Minibinder design against the flavin prenyltransferase UbiX

The target is bacterial UbiX, an enzyme that makes a prenylated flavin cofactor. The site is a surface of loops, flanking helices and a short stretch of strand, met by a two-helix binder of 63 residues. All structures and outcomes here come from computational prediction, and none is confirmed by experiment.

Target sequence: MENKLIVGVSGASGTIYALNLLNKLAKLNIQIDLVISTGAKEVIAHELKKEINLEKLASRVYDNKNLGAAIASGSYLARGMVIAPCSSSSLAKIAHGISDNLLTRAASVCLKENRPLILLIREAPYSRPMLKNMLEAKEAGAIIMPASPSFYNNPENIDDLISSVTERILDLLKIKNKSAKRWRDHD

Starting binder: GRKERRKLLARALLEYKEYRLEDYEELEEEIGDEDPGEYELLQEFMEELRADIEEIREYLANN

Computed backbone of the complex, before any changes:
Amino acid sequence: MENKLIVGVSGASGTIYALNLLNKLAKLNIQIDLVISTGAKEVIAHELKKEINLEKLASRVYDNKNLGAAIASGSYLARGMVIAPCSSSSLAKIAHGISDNLLTRAASVCLKENRPLILLIREAPYSRPMLKNMLEAKEAGAIIMPASPSFYNNPENIDDLISSVTERILDLLKIKNKSAKRWRDHD
Amino acid sequence: GRKERRKLLARALLEYKEYRLEDYEELEEEIGDEDPGEYELLQEFMEELRADIEEIREYLANN
Repeated sequence: MENKLIVGVSGASGTIYALNLLNKLAKLNIQIDLVISTGAKEVIAHELKKEINLEKLASRVYDNKNLGAAIASGSYLARGMVIAPCSSSSLAKIAHGISDNLLTRAASVCLKENRPLILLIREAPYSRPMLKNMLEAKEAGAIIMPASPSFYNNPENIDDLISSVTERILDLLKIKNKSAKRWRDHD
Repeated sequence: GRKERRKLLARALLEYKEYRLEDYEELEEEIGDEDPGEYELLQEFMEELRADIEEIREYLANN
């Protein structure tokens, strides 16, 4: 398994999922290649405390306008990519093969190279065009994951609920997380 | 205490998921049988959501 993971953050509500995921990944021996879209920067500023800087949790940070970056090439080996949250516009571009920025280009490379691509969808309620785009992306090989917290891990606070989603992301990527709370681990 | 916080969290999450299921049911009605691929994907989301709801209801019933 490659020890590099691409993390994309796009302009949708739910940037706390990105923060929670990156905090978990930063504690693991995994190289984090981070791309934050322009729209995501505004949502982060609105949703997260001003002192929070997602870029400090990453190993490398790429400018979303830099289509010449390493992660834009299939020759750059990565374990996969997670986009959390994935905006409806990013979903639409990925579903239709539009790769006009680094985030969507890296996602397209993952699909082309048959690497896991997880799209965390938080926007609700869904429109019919959005559902159609989810189907198209899924048929292209992406994993469509609604941001749907669960009670499996005996949550005690909001952060534990967010963790139920991000821990599932780690499981889908086959990334070991020794401190994860799991319902069935105690049976 | 911690038990009361978990119960409050469980109730809030249950309400959220029940609203989400209603949203999906409205979309399901709008789709009908015109888009079988979209219908099947939505059913996958709804099945998972229903399982989550049942688990939370069981927690609340036992605590």

Every swap is in the binder. Each mutant is built on the current lead, initially the starting binder, and compared with it.

1. The p.Leu27Val/p.Glu30Ser/p.Glu44Ala mutant is predicted to bind far more weakly than the current lead. In helix 1, Leu27 packs against target Tyr126, Arg128 and Leu131, and Glu30 against Arg128; their shorter replacements only graze the surface. In helix 2, Ala44 cannot keep the salt bridge to target Lys138. Binder Glu34 also loses its bridge to target Arg128, so several losses probably add up.

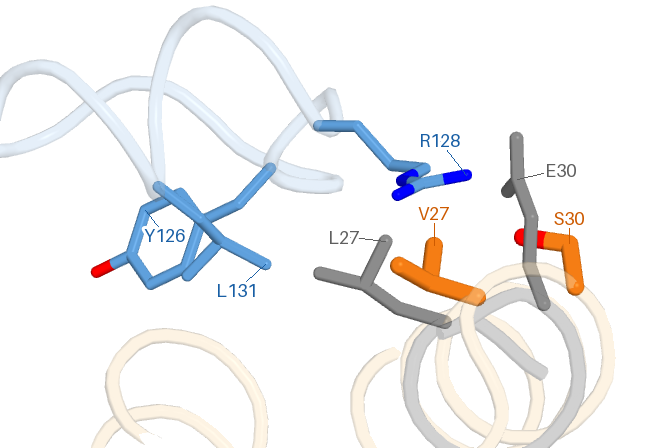
Swaps p.Leu27Val/p.Glu30Ser beside target Tyr126, Arg128 and Leu131, with old side chains gray, new ones orange and target residues blue. Only one of the repeated predictions is pictured each time, with dashes for its possible hydrogen bonds; a bond that most other predictions lack is treated as absent in the text.

2. Predicted consequence of p.Arg5Tyr/p.Asp52Gly/p.Glu55Asn/p.Tyr59Phe: greatly weakened binding. In the lead, Glu55 and Tyr59 of helix 2 lie against target Tyr152 and Phe151, while Arg5 and Asp52 make only glancing contact. The mutant has no reliable placement to inspect, though glycine may destabilize helix 2.

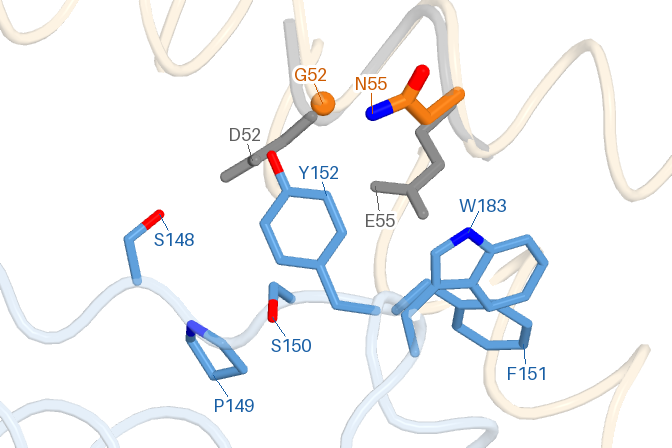
Swaps p.Asp52Gly/p.Glu55Asn overlaid on the lead's pose, near target Ser148 to Tyr152.

3. Following p.Lys17His/p.Leu41Tyr/p.Asp52Phe, the binder is expected to bind far more weakly. The lead's Lys17 hydrogen-bonds to target Ser148 and the Pro149 backbone, and its Leu41 sits against target Leu131, Met134 and Leu135. Histidine may fall short and the new rings may crowd the interface, but the model finds no dependable pose to check.

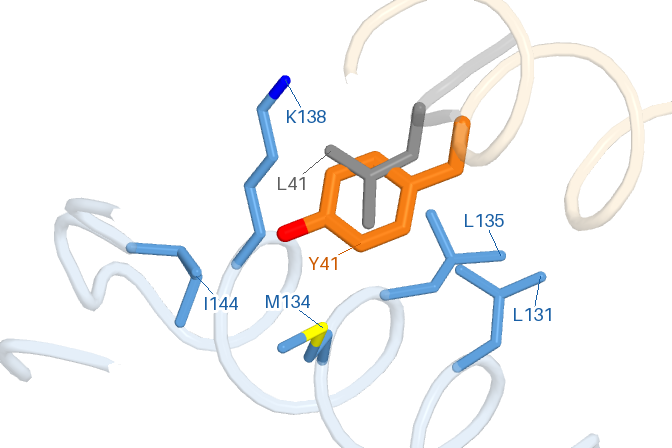
Swap p.Leu41Tyr near target Leu131, Met134, Leu135 and Lys138.

4. Introduce p.Ala10Lys/p.Glu38Ile/p.Leu41Met and the prediction is a decline in binding. Lys10 adds a hydrogen bond to target Asn154, Ile38 gains target Leu135, and Met41 keeps leucine's partners. Elsewhere, two hydrogen bonds appear, while binder Arg6, Asp23 and Leu27 lose packing. The contacts do not clearly explain the decline.

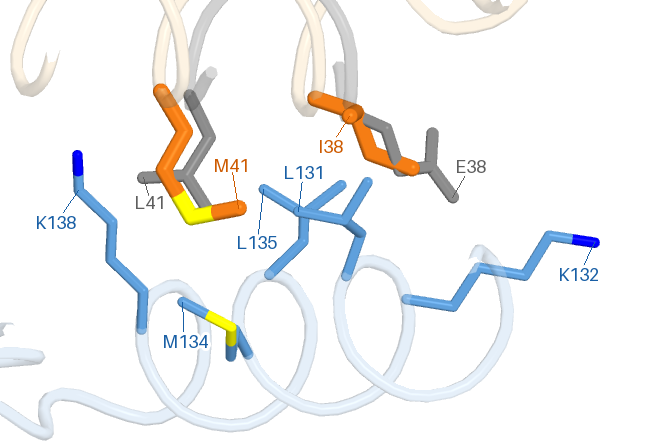
Swaps p.Glu38Ile/p.Leu41Met against target Leu131, Lys132, Met134 and Leu135.

5. For p.Leu9Ala/p.Lys17Arg/p.Tyr24Arg/p.Asp35Ser, the computed binding call is much weaker than the current lead. All four positions touch the target in the lead: Leu9 at target Pro155 to Asn157 and Leu161, Lys17 at Ser148, Tyr24 at Tyr126, and Asp35 through a salt bridge to Arg128. The mutant's placement is uncertain, plausibly because packing and charge pairing are disturbed together.

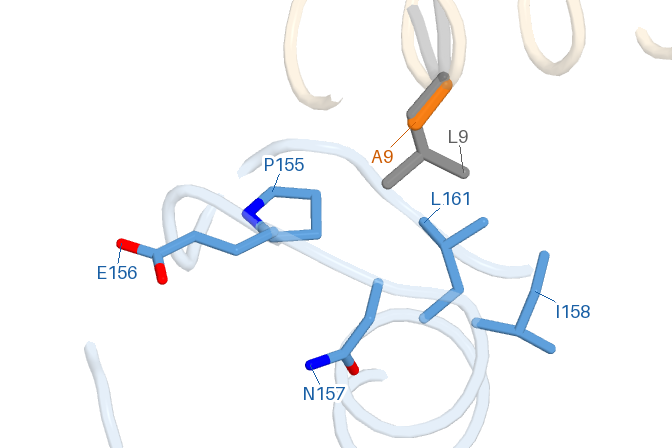
Swap p.Leu9Ala overlaid on the lead's pose, near target Pro155, Glu156, Asn157 and Leu161.

6. The p.Asp23Asn/p.Asp52Glu/p.Tyr59Trp mutant has far weaker predicted binding than the current lead. In the lead, Asp23 rests on target Pro125, Asp52 skims target Ser148 to Ser150, and Tyr59 meets target Phe151. The swaps are chemically conservative, yet no credible pose emerges, and the cause is unclear.

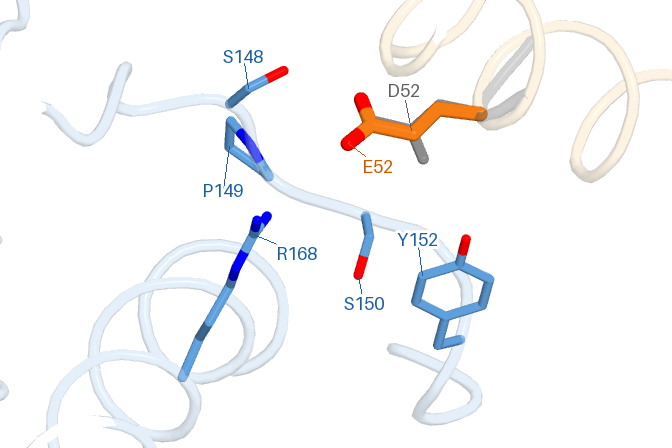
Swap p.Asp52Glu overlaid on the lead's pose, near target Ser148, Ser150, Tyr152 and Arg168.

7. Modelled consequence of p.Arg2Val/p.Arg6Glu/p.Ile56Val: sharply weakened binding. Both arginines, at the start of helix 1, contact target Glu156 in the lead, Arg2 through a salt bridge, and Ile56 touches target Phe151. The mutant cannot be placed with confidence. Trading two positive charges for a negative one beside target Glu156 is a likely contributor.

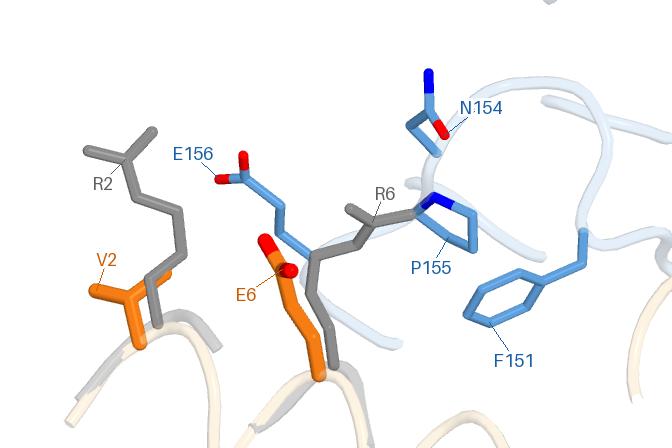
Swaps p.Arg2Val/p.Arg6Glu overlaid on the lead's pose, near target Asn154, Pro155 and Glu156.

8. Following p.Tyr16His/p.Tyr19Lys/p.Phe45Leu/p.Glu48Met, the binder is predicted to bind more strongly, and this mutant becomes the current lead. His16 hydrogen-bonds to target Glu123, where tyrosine has no stable contact, and position 19 stays off the target. In helix 2, Leu45 keeps target Tyr126 and Pro146 but lets go of Met134. Met48 trades a salt bridge with target Arg168 for packing on Pro146, whose nonpolar ring plausibly suits methionine. No single swap can be credited.

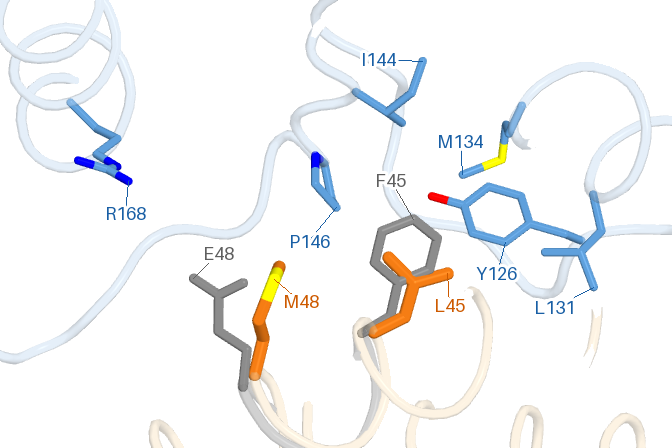
Swaps p.Phe45Leu/p.Glu48Met near target Tyr126, Met134, Pro146 and Arg168.

9. Introduce p.Arg6Gln/p.Glu55Phe/p.Tyr59Trp and the model gives an improvement in binding, so these swaps join the current lead. Gln6 gives up a salt bridge to target Glu156 but hydrogen-bonds to the Asn154 side chain and the Asn154 and Pro155 backbone. Phe55 replaces a backbone hydrogen bond to target Tyr152 with packing on both Phe151 and Tyr152. Trp59 stays on target Phe151 and adds a hydrogen bond to Asn154. Aromatic packing edged by hydrogen bonds appears to suit this loop.

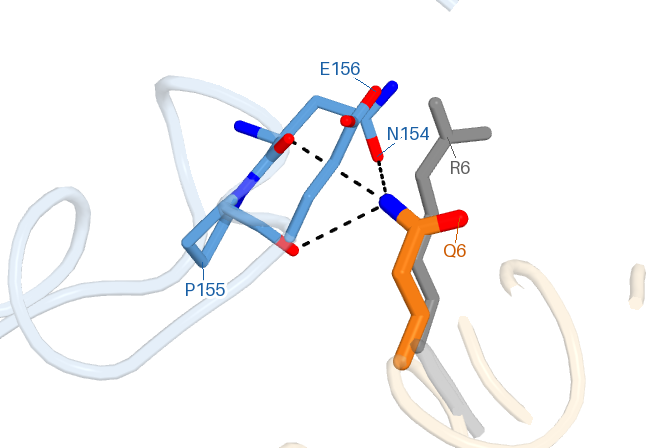
Swap p.Arg6Gln beside target Asn154, Pro155 and Glu156.

10. For p.Gln6Arg/p.Arg20Ala/p.Met48Glu/p.Phe55Ile, the predicted call is weaker binding than the current lead. Arg6 and Glu48 restore salt bridges to target Glu156 and Arg168, at the cost of glutamine's hydrogen bonds and methionine's packing. Ala20 loses arginine's hold on target Glu123 to Pro125, while Ile55 keeps both aromatic partners. The recovered charge pairs seem not to repay the combined losses.

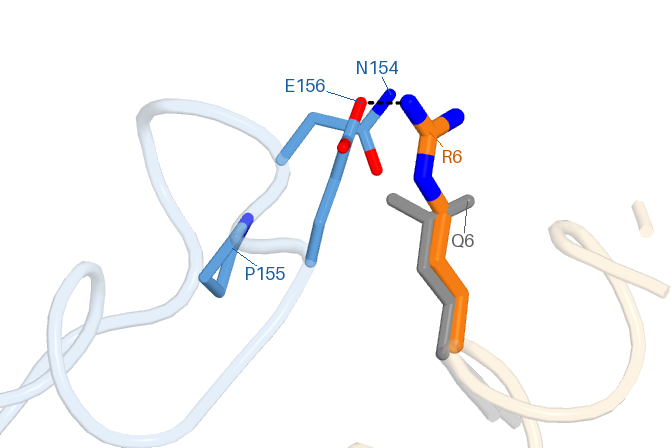
Swap p.Gln6Arg beside target Asn154, Pro155 and Glu156.

11. The p.Leu8Arg/p.Glu22Ser/p.Leu42Phe mutant is computed to bind more weakly than the current lead. Positions 8 and 22 make no lasting target contact before or after, while Phe42 and binder Ile31 newly touch target Leu131. These gains do not explain the result; an effect on the binder's own fold is possible.

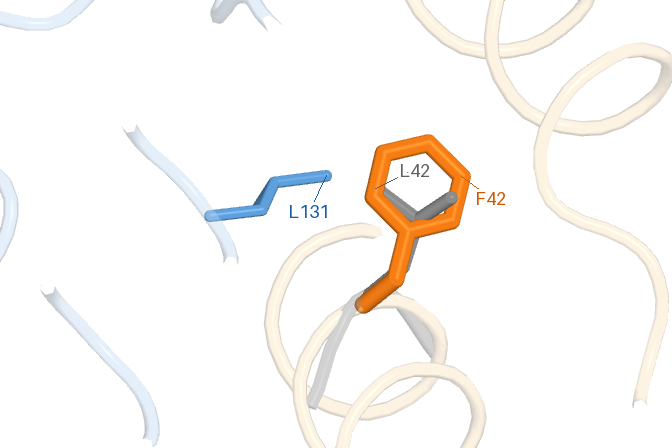
Swap p.Leu42Phe beside target Leu131.

12. Expected consequence of p.Arg5Gly/p.Gln6Asp/p.Glu30Gln: weakened binding. Asp6 loses glutamine's hydrogen bonds and puts a negative charge near target Glu156. Gly5 drops a faint contact with that residue and may loosen helix 1, and Gln30 only brushes target Arg128. As in mutant 7, an acid at position 6 accompanies a decline, though again with other swaps.

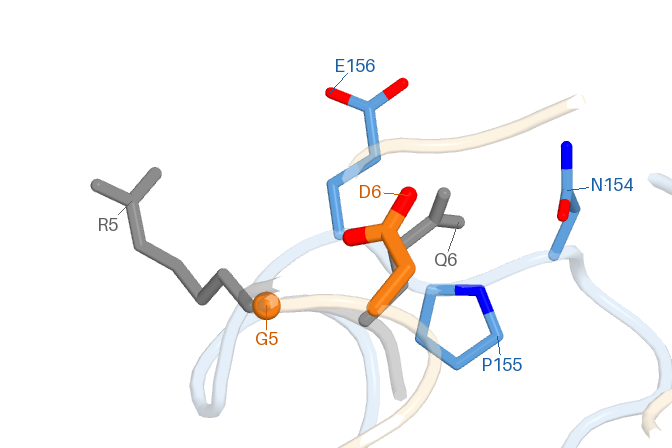
Swaps p.Arg5Gly/p.Gln6Asp near target Asn154, Pro155 and Glu156.

13. Following p.Lys3Leu/p.Leu8Arg/p.Glu34Asp, the binder is predicted to bind about as strongly as before, and the lead stays. Positions 3 and 8 remain clear of the target, and Asp34, in the connecting loop, gains only a faint touch on target Arg128. Since Arg8 is tolerated here, suspicion in mutant 11 shifts toward Ser22 or Phe42.

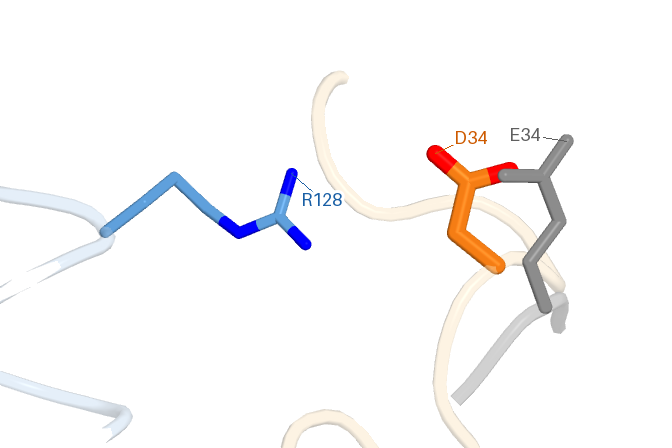
Swap p.Glu34Asp near target Arg128.

14. Introduce p.Gly37Trp/p.Asp52Ser/p.Trp59Ile and the prediction is a steep decline in binding. In the lead, Asp52 hydrogen-bonds to target Tyr152, and Trp59 engages target Phe151 and Asn154. Isoleucine offers neither ring nor hydrogen bond donor, and Trp37 adds bulk near target Leu135. Without a trustworthy pose, these remain possible causes.

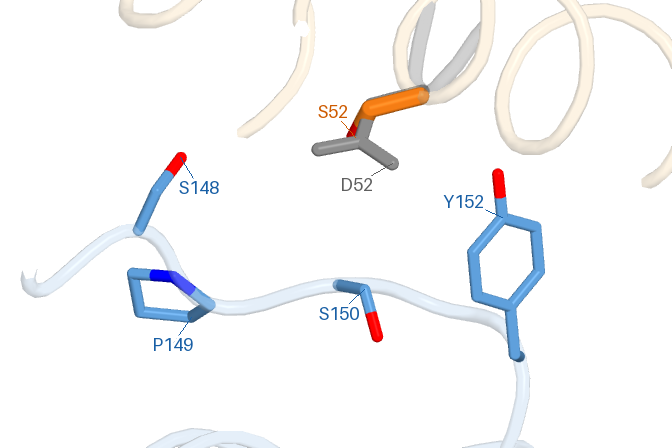
Swap p.Asp52Ser overlaid on the lead's pose, near target Ser148, Pro149, Ser150 and Tyr152.

15. For p.Arg20Ala/p.Asp23Asn/p.Asp33Asn, the modelled call is binding roughly unchanged, and the swaps are not kept. Ala20 again sheds most of arginine's contacts, but Asn23 keeps target Pro125, adds Ala124 and hydrogen-bonds to the Tyr126 backbone, perhaps compensating. Position 33 stays off the target. Ala20 alone thus seems unlikely to explain mutant 10.

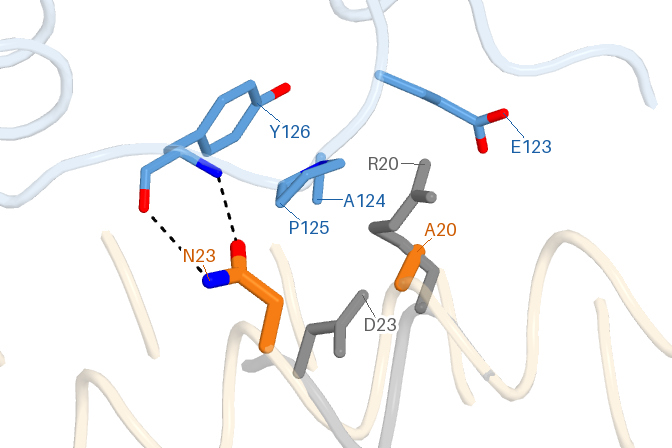
Swaps p.Arg20Ala/p.Asp23Asn beside target Glu123, Ala124, Pro125 and Tyr126.

16. The p.Arg20Ala/p.Tyr24Lys/p.Asp52Glu mutant has predicted binding on par with the current lead, which stays. Ala20 and binder His16 lose hydrogen bonds to target Glu123, but Lys24 forms a salt bridge there while still lying against target Tyr126. Glu52 moves its hydrogen bond from target Tyr152 to Ser148. Each swap in mutant 6 has now been tolerated in another setting, suggesting that context matters.

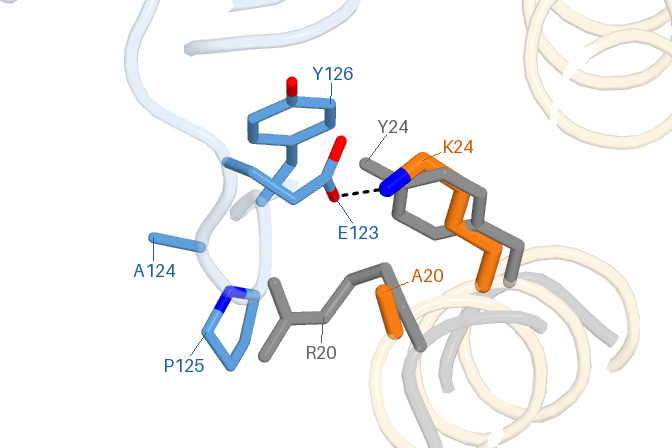
Swaps p.Arg20Ala/p.Tyr24Lys beside target Glu123, Ala124, Pro125 and Tyr126.

The best design overall is mutant 9, which carries p.Arg6Gln/p.Tyr16His/p.Tyr19Lys/p.Phe45Leu/p.Glu48Met/p.Glu55Phe/p.Tyr59Trp. It is predicted to bind more strongly than the starting binder, with a confidently modelled interface.

Final binder: GRKERQKLLARALLEHKEKRLEDYEELEEEIGDEDPGEYELLQELMEMLRADIEFIREWLANN

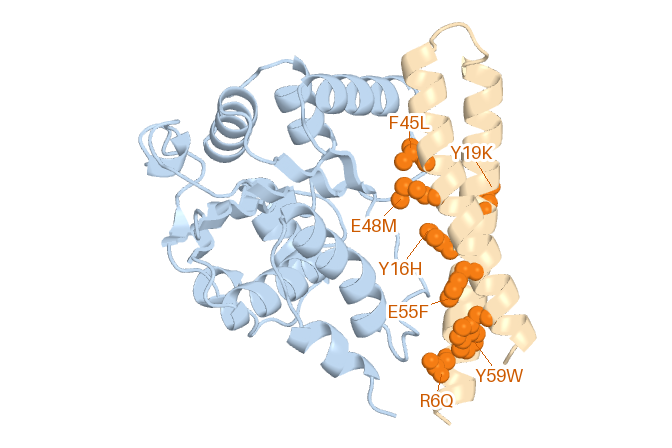
The final complex, with the target pale blue, the binder pale orange and side chains that differ from the start as orange spheres.

The predictions favor a binder that wraps target Phe151 and Tyr152 in nonpolar side chains, here Leu9, Ala10, Phe55, Ile56 and Trp59. They favor hydrogen bonds along the same target loop, from binder Gln6 and Trp59 to Asn154, Lys17 to Ser148, and Asp52 to Tyr152. Flexible nonpolar residues suit the adjoining patch, with binder Leu45 and Met48 on target Pro146 and Leu41 on target Leu131, Met134 and Leu135.

Around the edge, the favored design sets binder Arg2 against target Glu156, Glu38 against Arg128, and Glu44 against Lys138. Target Glu123 to Tyr126 accept several polar arrangements from binder positions 16, 20, 23 and 24.

The predictions argue against an acid at binder position 6, against trimming positions 9, 27, 30, 44 or 59, and against replacing Lys17. Because swaps always come in groups, these preferences are inferences, and an added contact or salt bridge does not by itself signal stronger predicted binding.